User: The target is an aldolase from Aurantimonadaceae: MSLRDRGDDFEARFAHDADLRFRVESRATKLLGLWAAGRLGRSGDPAETYAADLVRHDLGAAGSDDVVDKVTADLAGQASREEVVRQLGAARLEAERQIRAQ

The starting nanobody, numbered sequentially like the target, is: QVQLVESGGGSVQPGESLRLSCQASGRMSNFYALAWYRQAPGKQRELVARIVGNIGPEYGDSAWGRFTISRDNTRNTVYLQMTSLNVEDTAVYYCNGRRFTSLDGLDTVEYWGRGTQVTVSS

A model of the two together, with the target as the first chain:
Amino acid sequence: MSLRDRGDDFEARFAHDADLRFRVESRATKLLGLWAAGRLGRSGDPAETYAADLVRHDLGAAGSDDVVDKVTADLAGQASREEVVRQLGAARLEAERQIRAQ
Amino acid sequence: QVQLVESGGGSVQPGESLRLSCQASGRMSNFYALAWYRQAPGKQRELVARIVGNIGPEYGDSAWGRFTISRDNTRNTVYLQMTSLNVEDTAVYYCNGRRFTSLDGLDTVEYWGRGTQVTVSS
Repeated sequence: MSLRDRGDDFEARFAHDADLRFRVESRATKLLGLWAAGRLGRSGDPAETYAADLVRHDLGAAGSDDVVDKVTADLAGQASREEVVRQLGAARLEAERQIRAQ
Repeated sequence: QVQLVESGGGSVQPGESLRLSCQASGRMSNFYALAWYRQAPGKQRELVARIVGNIGPEYGDSAWGRFTISRDNTRNTVYLQMTSLNVEDTAVYYCNGRRFTSLDGLDTVEYWGRGTQVTVSS
């Protein structure tokens, strides 16, 4: 489930460029994974491994709800689903900034 | 070293059908986007059809309603089924694939086939 305001803006901003939308989503998933790894107390290679596995999982699955559910489950109560959704929204904004700065 | 190799081009009469195939030397599933482009003499290369991730296909205006893109990861192949061909469809058709260079979700690389000629003439 995307953040209502950010999710709506995100889809509207990329309605005509599915490739850019997909790239932003994939980068956002990586950033979300790094945040989640931090909440689990991981840094360095263990954090990168978690985030990379999350990206790999997302590339094989549909929709942002799947990645939110997985991260929420992985955090095992250390963050609410609502917090994960909020963090995904922030990750999308940062991902877009990073891709556009390329 | 990933290669995309098109086949199935040829000469046909208006109204006929062709199916183009594009085979990857690596895993087709490694591409998050697969597309067909075409370039007619004196024109810019244009998108014909594209699949991005799990999103349904996109079609360029010239292909809408007549062409179908599909992907078979077990055969490592992407197809373009073309029907109701007309003279304006005469072009070199290119297979295109894009994948991430790593799982960082940021850097991508694009691969092009060398093209296959489709000629529609009466």

Advisor: Every structure here is modeled rather than measured, so each effect on binding is a prediction.

User: Would Y32L+A33K+L106Y be a gain or a loss for predicted binding?

Advisor: A large loss, with no reliable pose. In the starting binder, Tyr32 in CDR1 hydrogen-bonds to target Asp19 and packs against Asp19, Phe22 and Arg23. Binder Ala33 grazes Asp19, while Leu106 in CDR3 lies against target Arg27, Gln98, Ile99 and Gln102. Any of the substitutions could be responsible.

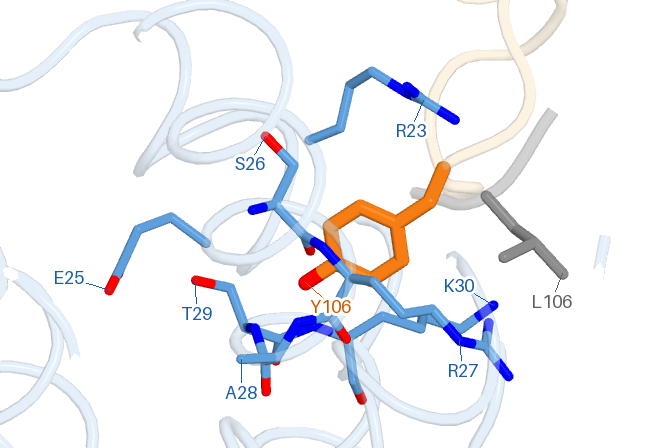
L106Y overlaid on the earlier pose near target Ser26, Arg27 and Lys30, with the old side chain gray, the new orange and target residues blue. Only one of the repeated predictions is pictured each time, with dashes for its possible hydrogen bonds; the text follows the consensus of the predictions, so the two can differ.

User: Does Y32V+F100Q+G105Q represent a predicted improvement?

Advisor: No, a severe regression, and the model cannot place this mutant confidently. Besides Tyr32, it replaces CDR3's Phe100, which covers target Phe22, Arg23, Ser26 and Leu59, and Gly105, whose backbone bonds to that of target Arg27. Losing both aromatic rings plausibly strips away important packing.

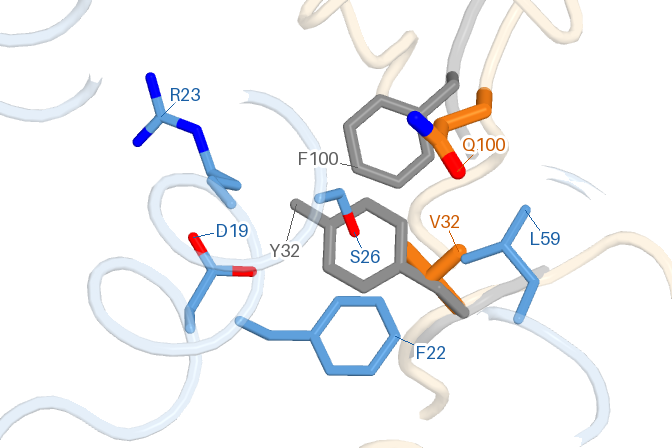
F100Q and Y32V overlaid on the earlier pose by target Asp19, Phe22 and Leu59.

User: After D107N, does predicted binding go down?

Advisor: No, it goes up, making this the best design so far. CDR3's Asn107 hydrogen-bonds to target Gln102 just as the aspartate does. A negative charge is gone, but the contacts do not explain the gain.

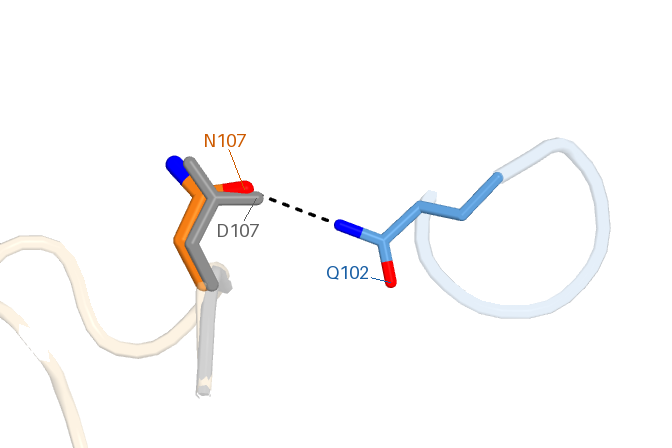
D107N beside target Gln102.

User: Would D104Y+G105H+L106S be expected to disrupt binding?

Advisor: Yes, badly, leaving no trustworthy pose. Binder Asp104 and Gly105 make backbone hydrogen bonds with target Arg27, and Leu106 packs against it. Added bulk and a lost hydrophobic side chain may together unseat this stretch of CDR3.

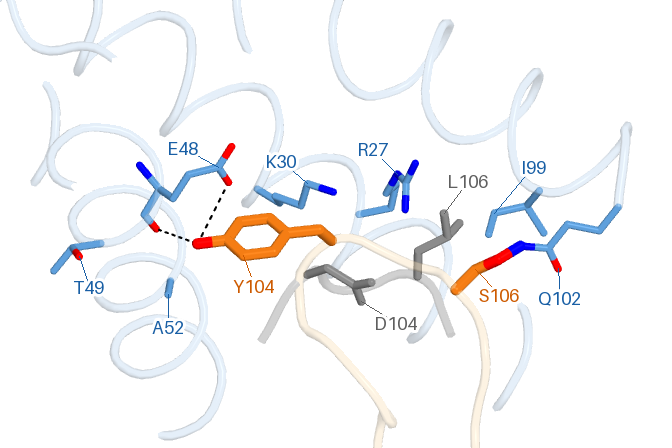
L106S and D104Y near target Arg27, Lys30 and Glu48.

User: Does F100Y improve modeled complementarity at the interface?

Advisor: Yes, predicted binding improves, and Tyr100 joins Asn107 in the best design so far. The ring still packs on target Phe22 and Ser26, trades Arg23 for Leu59, and now hydrogen-bonds to Ser26. Tyrosine probably suits this patch by supplying a polar partner without giving up aromatic surface.

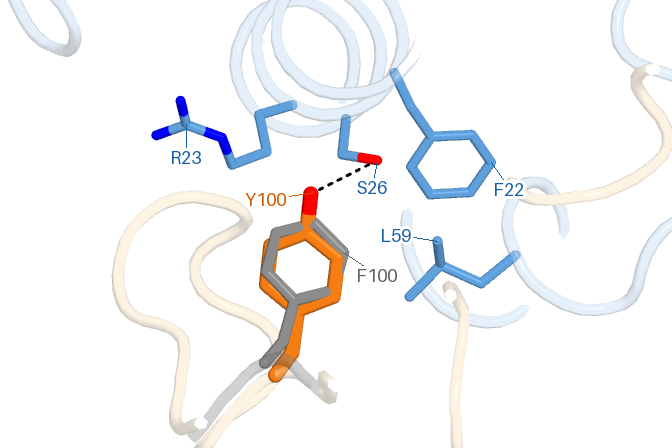
F100Y among target Phe22, Arg23, Ser26 and Leu59.

User: Should Y32S make the binder stick better?

Advisor: No, predicted binding is far worse, with no dependable pose. Serine keeps a hydroxyl but is probably too short to reproduce Tyr32's bond to target Asp19, and has no ring to lay against Phe22 and Arg23.

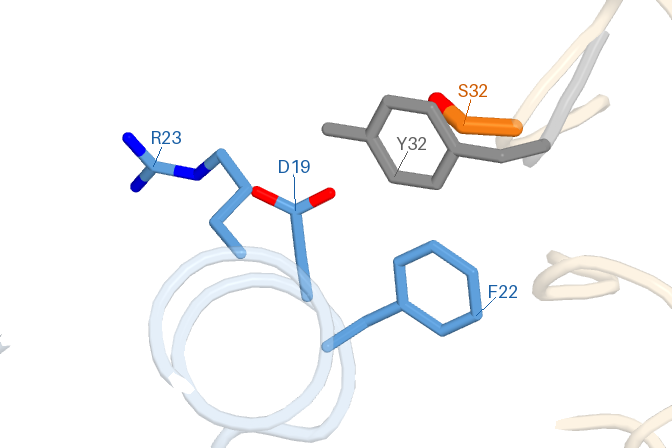
Y32S overlaid on the earlier pose by target Asp19, Phe22 and Arg23.

User: Is Y32A+R50G+L103R a predicted gain or loss?

Advisor: A heavy loss, without a credible pose. Removing Tyr32 may suffice. The mutant also drops CDR2's Arg50, which brushes target Asp19, and puts a positive charge at binder 103, where leucine packs against target Ala52 and the positive Arg56.

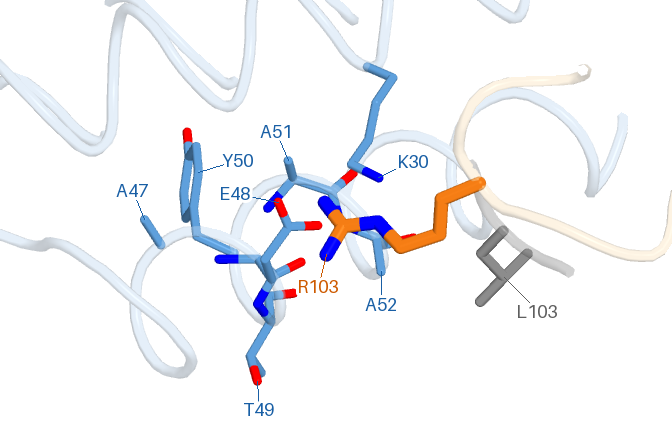
L103R overlaid on the earlier pose near target Lys30, Glu48 and Ala52.

User: Is L103F+G105F+L106F an improvement in the predictions?

Advisor: No, a large regression. Binder Phe103 keeps target Ala52 and gains a backbone bond to Lys30, but loses Arg56. Phe105 packs on target Ser26, Arg27, Lys30 and Val55 while giving up glycine's backbone bond to Arg27. Phe106 adds target Gln98 and a backbone bond to Arg23, and binder Tyr100 shifts from Leu59 to Arg23. The contacts hardly explain such a drop, though the rings may strain the loop.

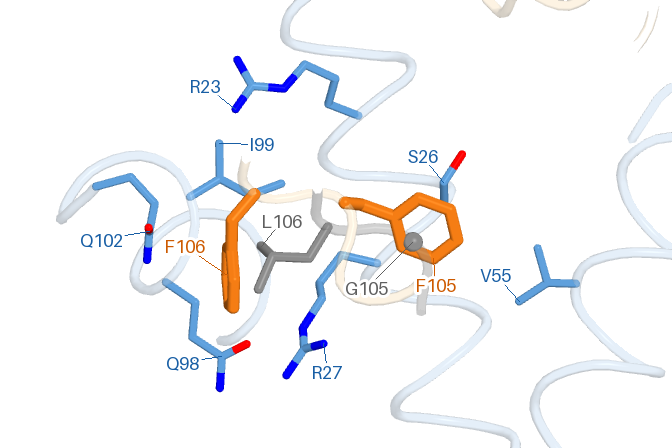
L106F and G105F near target Arg23, Ser26, Arg27 and Val55.

User: With Y32V alone, does expected binding fall?

Advisor: Yes, sharply, and no convincing pose emerges. Valine is hydrophobic but has neither tyrosine's reach nor its hydroxyl for target Asp19. Together with serine's result, this suggests that binder position 32 needs more than a small polar or greasy group.

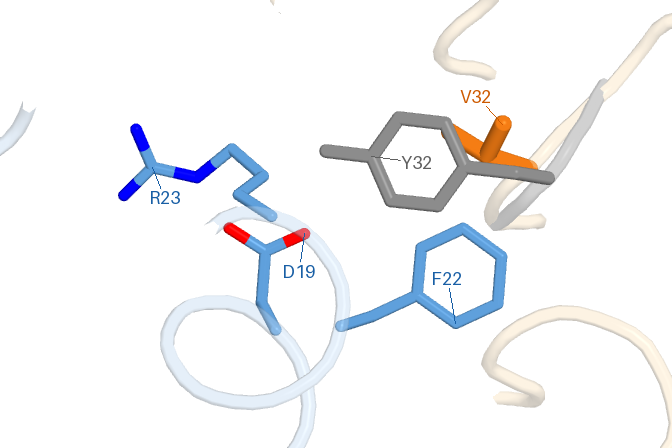
Y32V overlaid on the earlier pose by target Asp19, Phe22 and Arg23.

User: Would G53R disrupt modeled binding?

Advisor: Yes, severely, leaving the pose uncertain. Gly53 in CDR2 only skims target Phe22. There may be no room for a long side chain, or the loop may need a backbone shape that glycine allows.

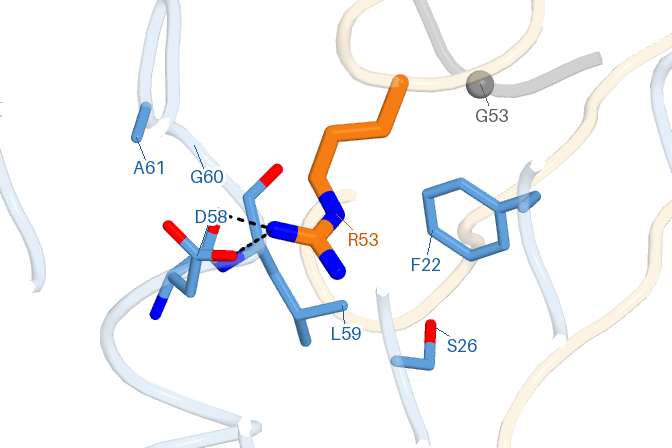
G53R near target Phe22, Asp58 and Leu59.

User: Does R50I+V52E+Y100I give a better predicted fit?

Advisor: No, a much worse one, with no reliable placement. Binder Val52 in CDR2 packs on target Ala18, Asp19 and Phe22, a likely poor home for glutamate's charge. Arg50 also goes, as do Tyr100's ring and its bond to target Ser26, so the cause cannot be singled out.

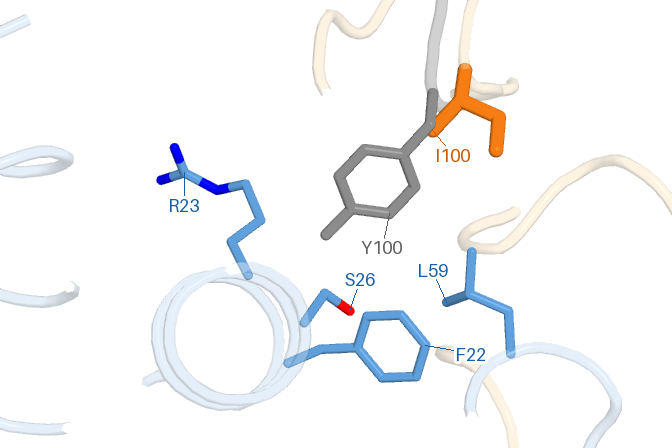
Y100I overlaid on the earlier pose by target Phe22, Ser26 and Leu59.

User: Is R98Y+D104S+T108I predicted to make the binder stick better?

Advisor: No, far worse, and the model settles on no firm pose. CDR3's Arg98 forms a salt bridge with target Asp19 that tyrosine cannot replace. That is a plausible cause, though untested alone, since Asp104 bonds to target Arg27 through backbone and Thr108 only brushes target Arg23.

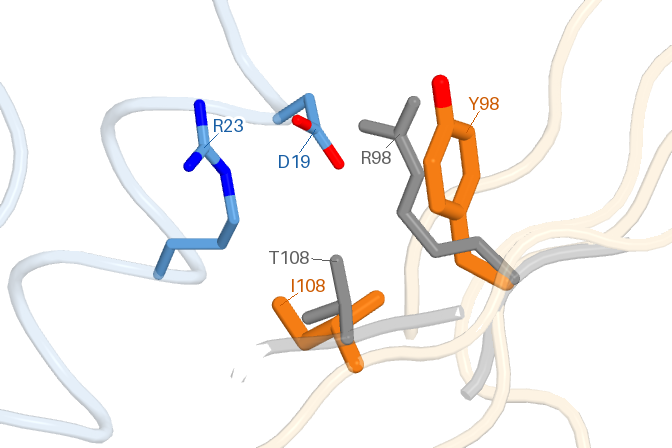
R98Y and T108I overlaid on the earlier pose by target Asp19 and Arg23.

User: Would L34V+I55M+R98K count as a computed gain or loss?

Advisor: A gain, and all three enter the best design so far. Binder Lys98 keeps the salt bridge to target Asp19 without arginine's closeness to the like-charged target Arg23. CDR2's Met55 packs on target Phe22, whereas isoleucine only grazes Ala18 and Arg21. Binder position 34 makes no lasting contact either way. Less repulsion and better packing may both contribute.

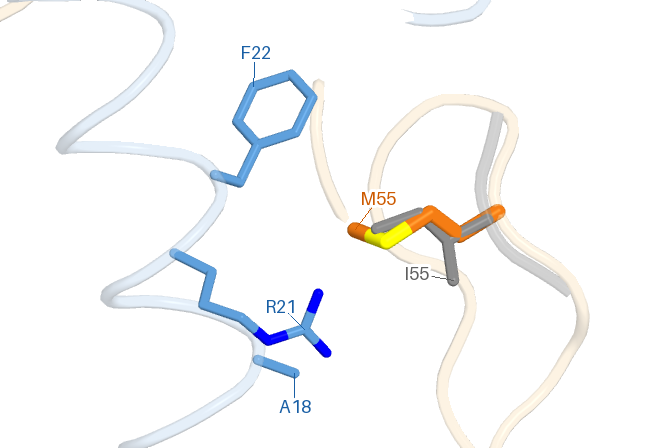
I55M near target Ala18, Arg21 and Phe22, with the old binder overlaid on the new pose.

User: Does N30D+A33L+G105T represent an improvement in predicted binding?

Advisor: Yes, an improvement, and this becomes the best design so far. Binder Leu33 packs on target Asp19, which alanine does not steadily reach, Thr105 retains a backbone bond to target Arg27, and position 30 stays off the interface. The pose shifts: binder Asp104 moves its backbone bond from target Arg27 to Lys30 and nears the like-charged Glu48, while Leu106 leaves target Ile99 and Gln102 and gains Ser26. No single substitution can take the credit.

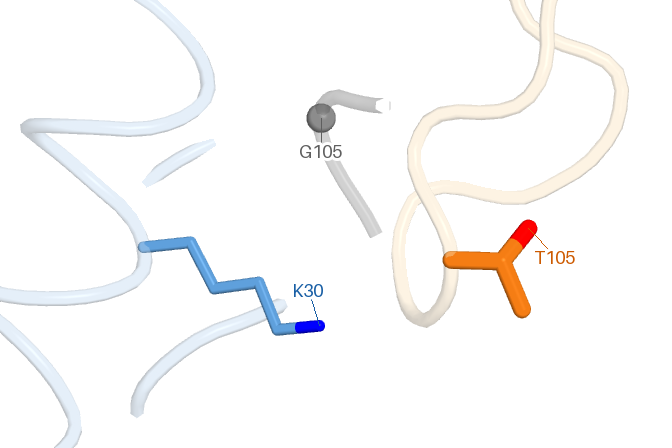
G105T near target Lys30, with the old binder overlaid on the new pose.

User: After T108P, does modeled binding go down?

Advisor: Yes, it goes down. Binder Pro108 packs on target Arg23, which threonine only brushes, but the pose moves. Binder Thr105 gains contacts with target Arg27 and Lys30, and Asn107 with Gln102, yet Tyr32 loses Arg23 and Tyr100 loses Phe22 and Arg23. That aromatic packing seems to matter more.

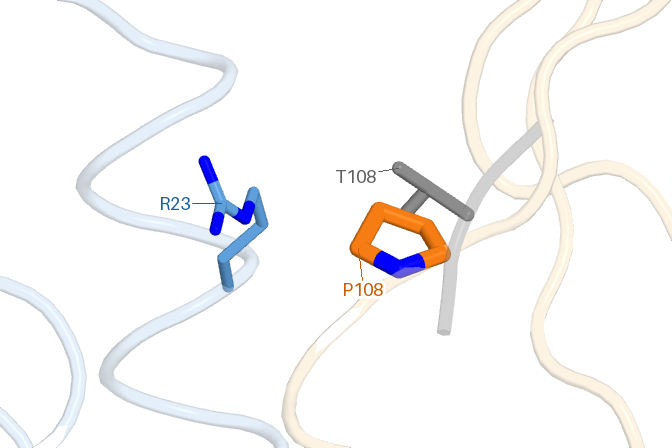
T108P beside target Arg23.

User: Would M28I disrupt predicted binding?

Advisor: No, binding looks undisturbed. Neither side chain at this CDR1 position steadily touches the target, and the best design so far keeps Met28.

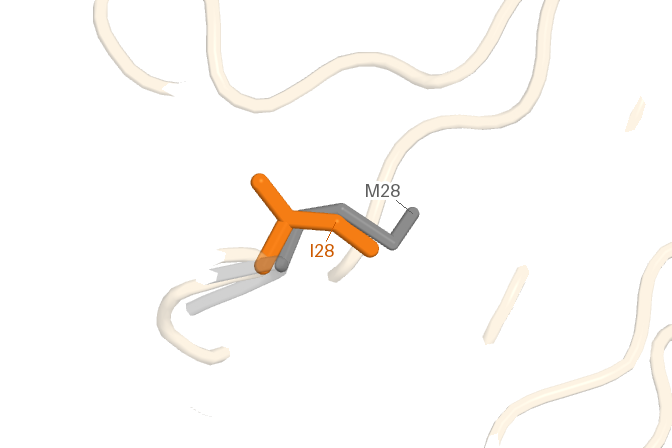
M28I, with no target residue close enough to draw.

User: Does L33Y+G53D+N54E improve complementarity in the model?

Advisor: No, predicted binding worsens greatly, with no secure pose. Binder Leu33 rests on target Asp19, Gly53 skims Phe22, and Asn54 lightly touches Ala61 and Ala62. Replacing Gly53 again accompanies a collapse, although the larger ring and added negative charges could also contribute.

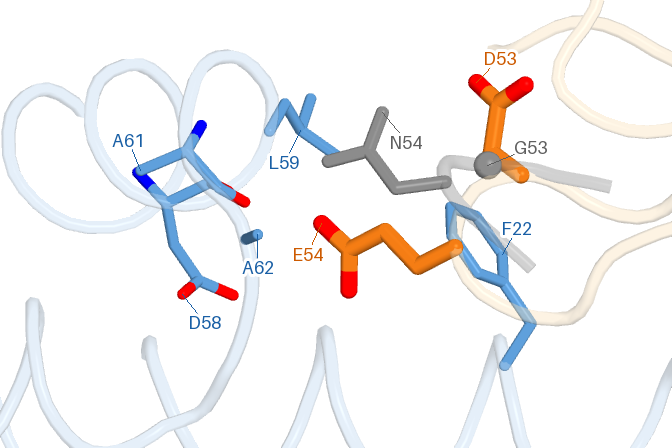
N54E and G53D near target Phe22, Asp58, Ala61 and Ala62.

User: Should L103A make the binder stick better?

Advisor: No, predicted binding gets worse. Binder Ala103 gains a backbone bond to target Lys30 but loses leucine's packing on Ala52 and Arg56. Binder Asp104 returns from Lys30 to Arg27, Thr105 settles against target Arg27 and Val55, and Tyr100 loses Leu59. The rearrangement apparently cannot replace the missing hydrophobic bulk.

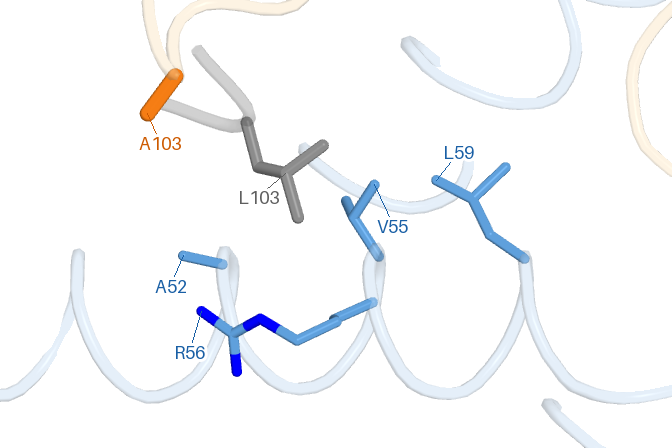
L103A near target Ala52, Val55, Arg56 and Leu59.

User: Which design is best overall, and what does this target want?

Advisor: The best carries N30D+A33L+L34V+I55M+R98K+F100Y+G105T+D107N and is predicted to bind far better than the start, with a confidently modeled interface: QVQLVESGGGSVQPGESLRLSCQASGRMSDFYLVAWYRQAPGKQRELVARIVGNMGPEYGDSAWGRFTISRDNTRNTVYLQMTSLNVEDTAVYYCNGKRYTSLDTLNTVEYWGRGTQVTVSS

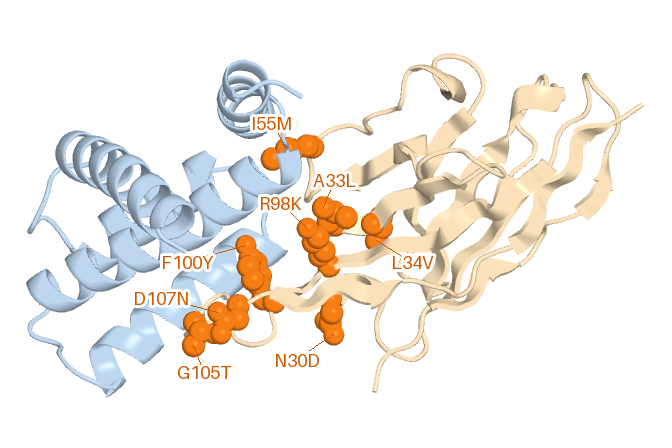
The final complex, target pale blue and binder pale orange, with side chains that differ from the start as orange spheres.

The predictions favor a binder centered on the target helix bearing Asp19, Phe22, Arg23 and Ser26. They favor tyrosine at binder positions 32 and 100, with rings against Phe22 and Arg23 and hydrogen bonds to Asp19 and Ser26 respectively. Positive side chains meet the target's acids, binder Lys98 pairing with Asp19 and Arg50 with Asp17.

Around this core, binder Val52 and Met55 cover target Ala18 and Phe22, Leu33 rests on Asp19, Leu103 on Ala52 and Arg56, and Leu106 on Ser26, Arg27 and Lys30. Binder positions 104 and 105 make backbone bonds with target Lys30 and Arg27, and 107 does better as asparagine than aspartate.

The models argue against shrinking binder Tyr32 or Leu103, enlarging Gly53, placing proline at 108, or loading positions 103, 105 and 106 with phenylalanine together. Extra contacts are no guarantee of better predicted binding, especially when the tyrosines lose their packing.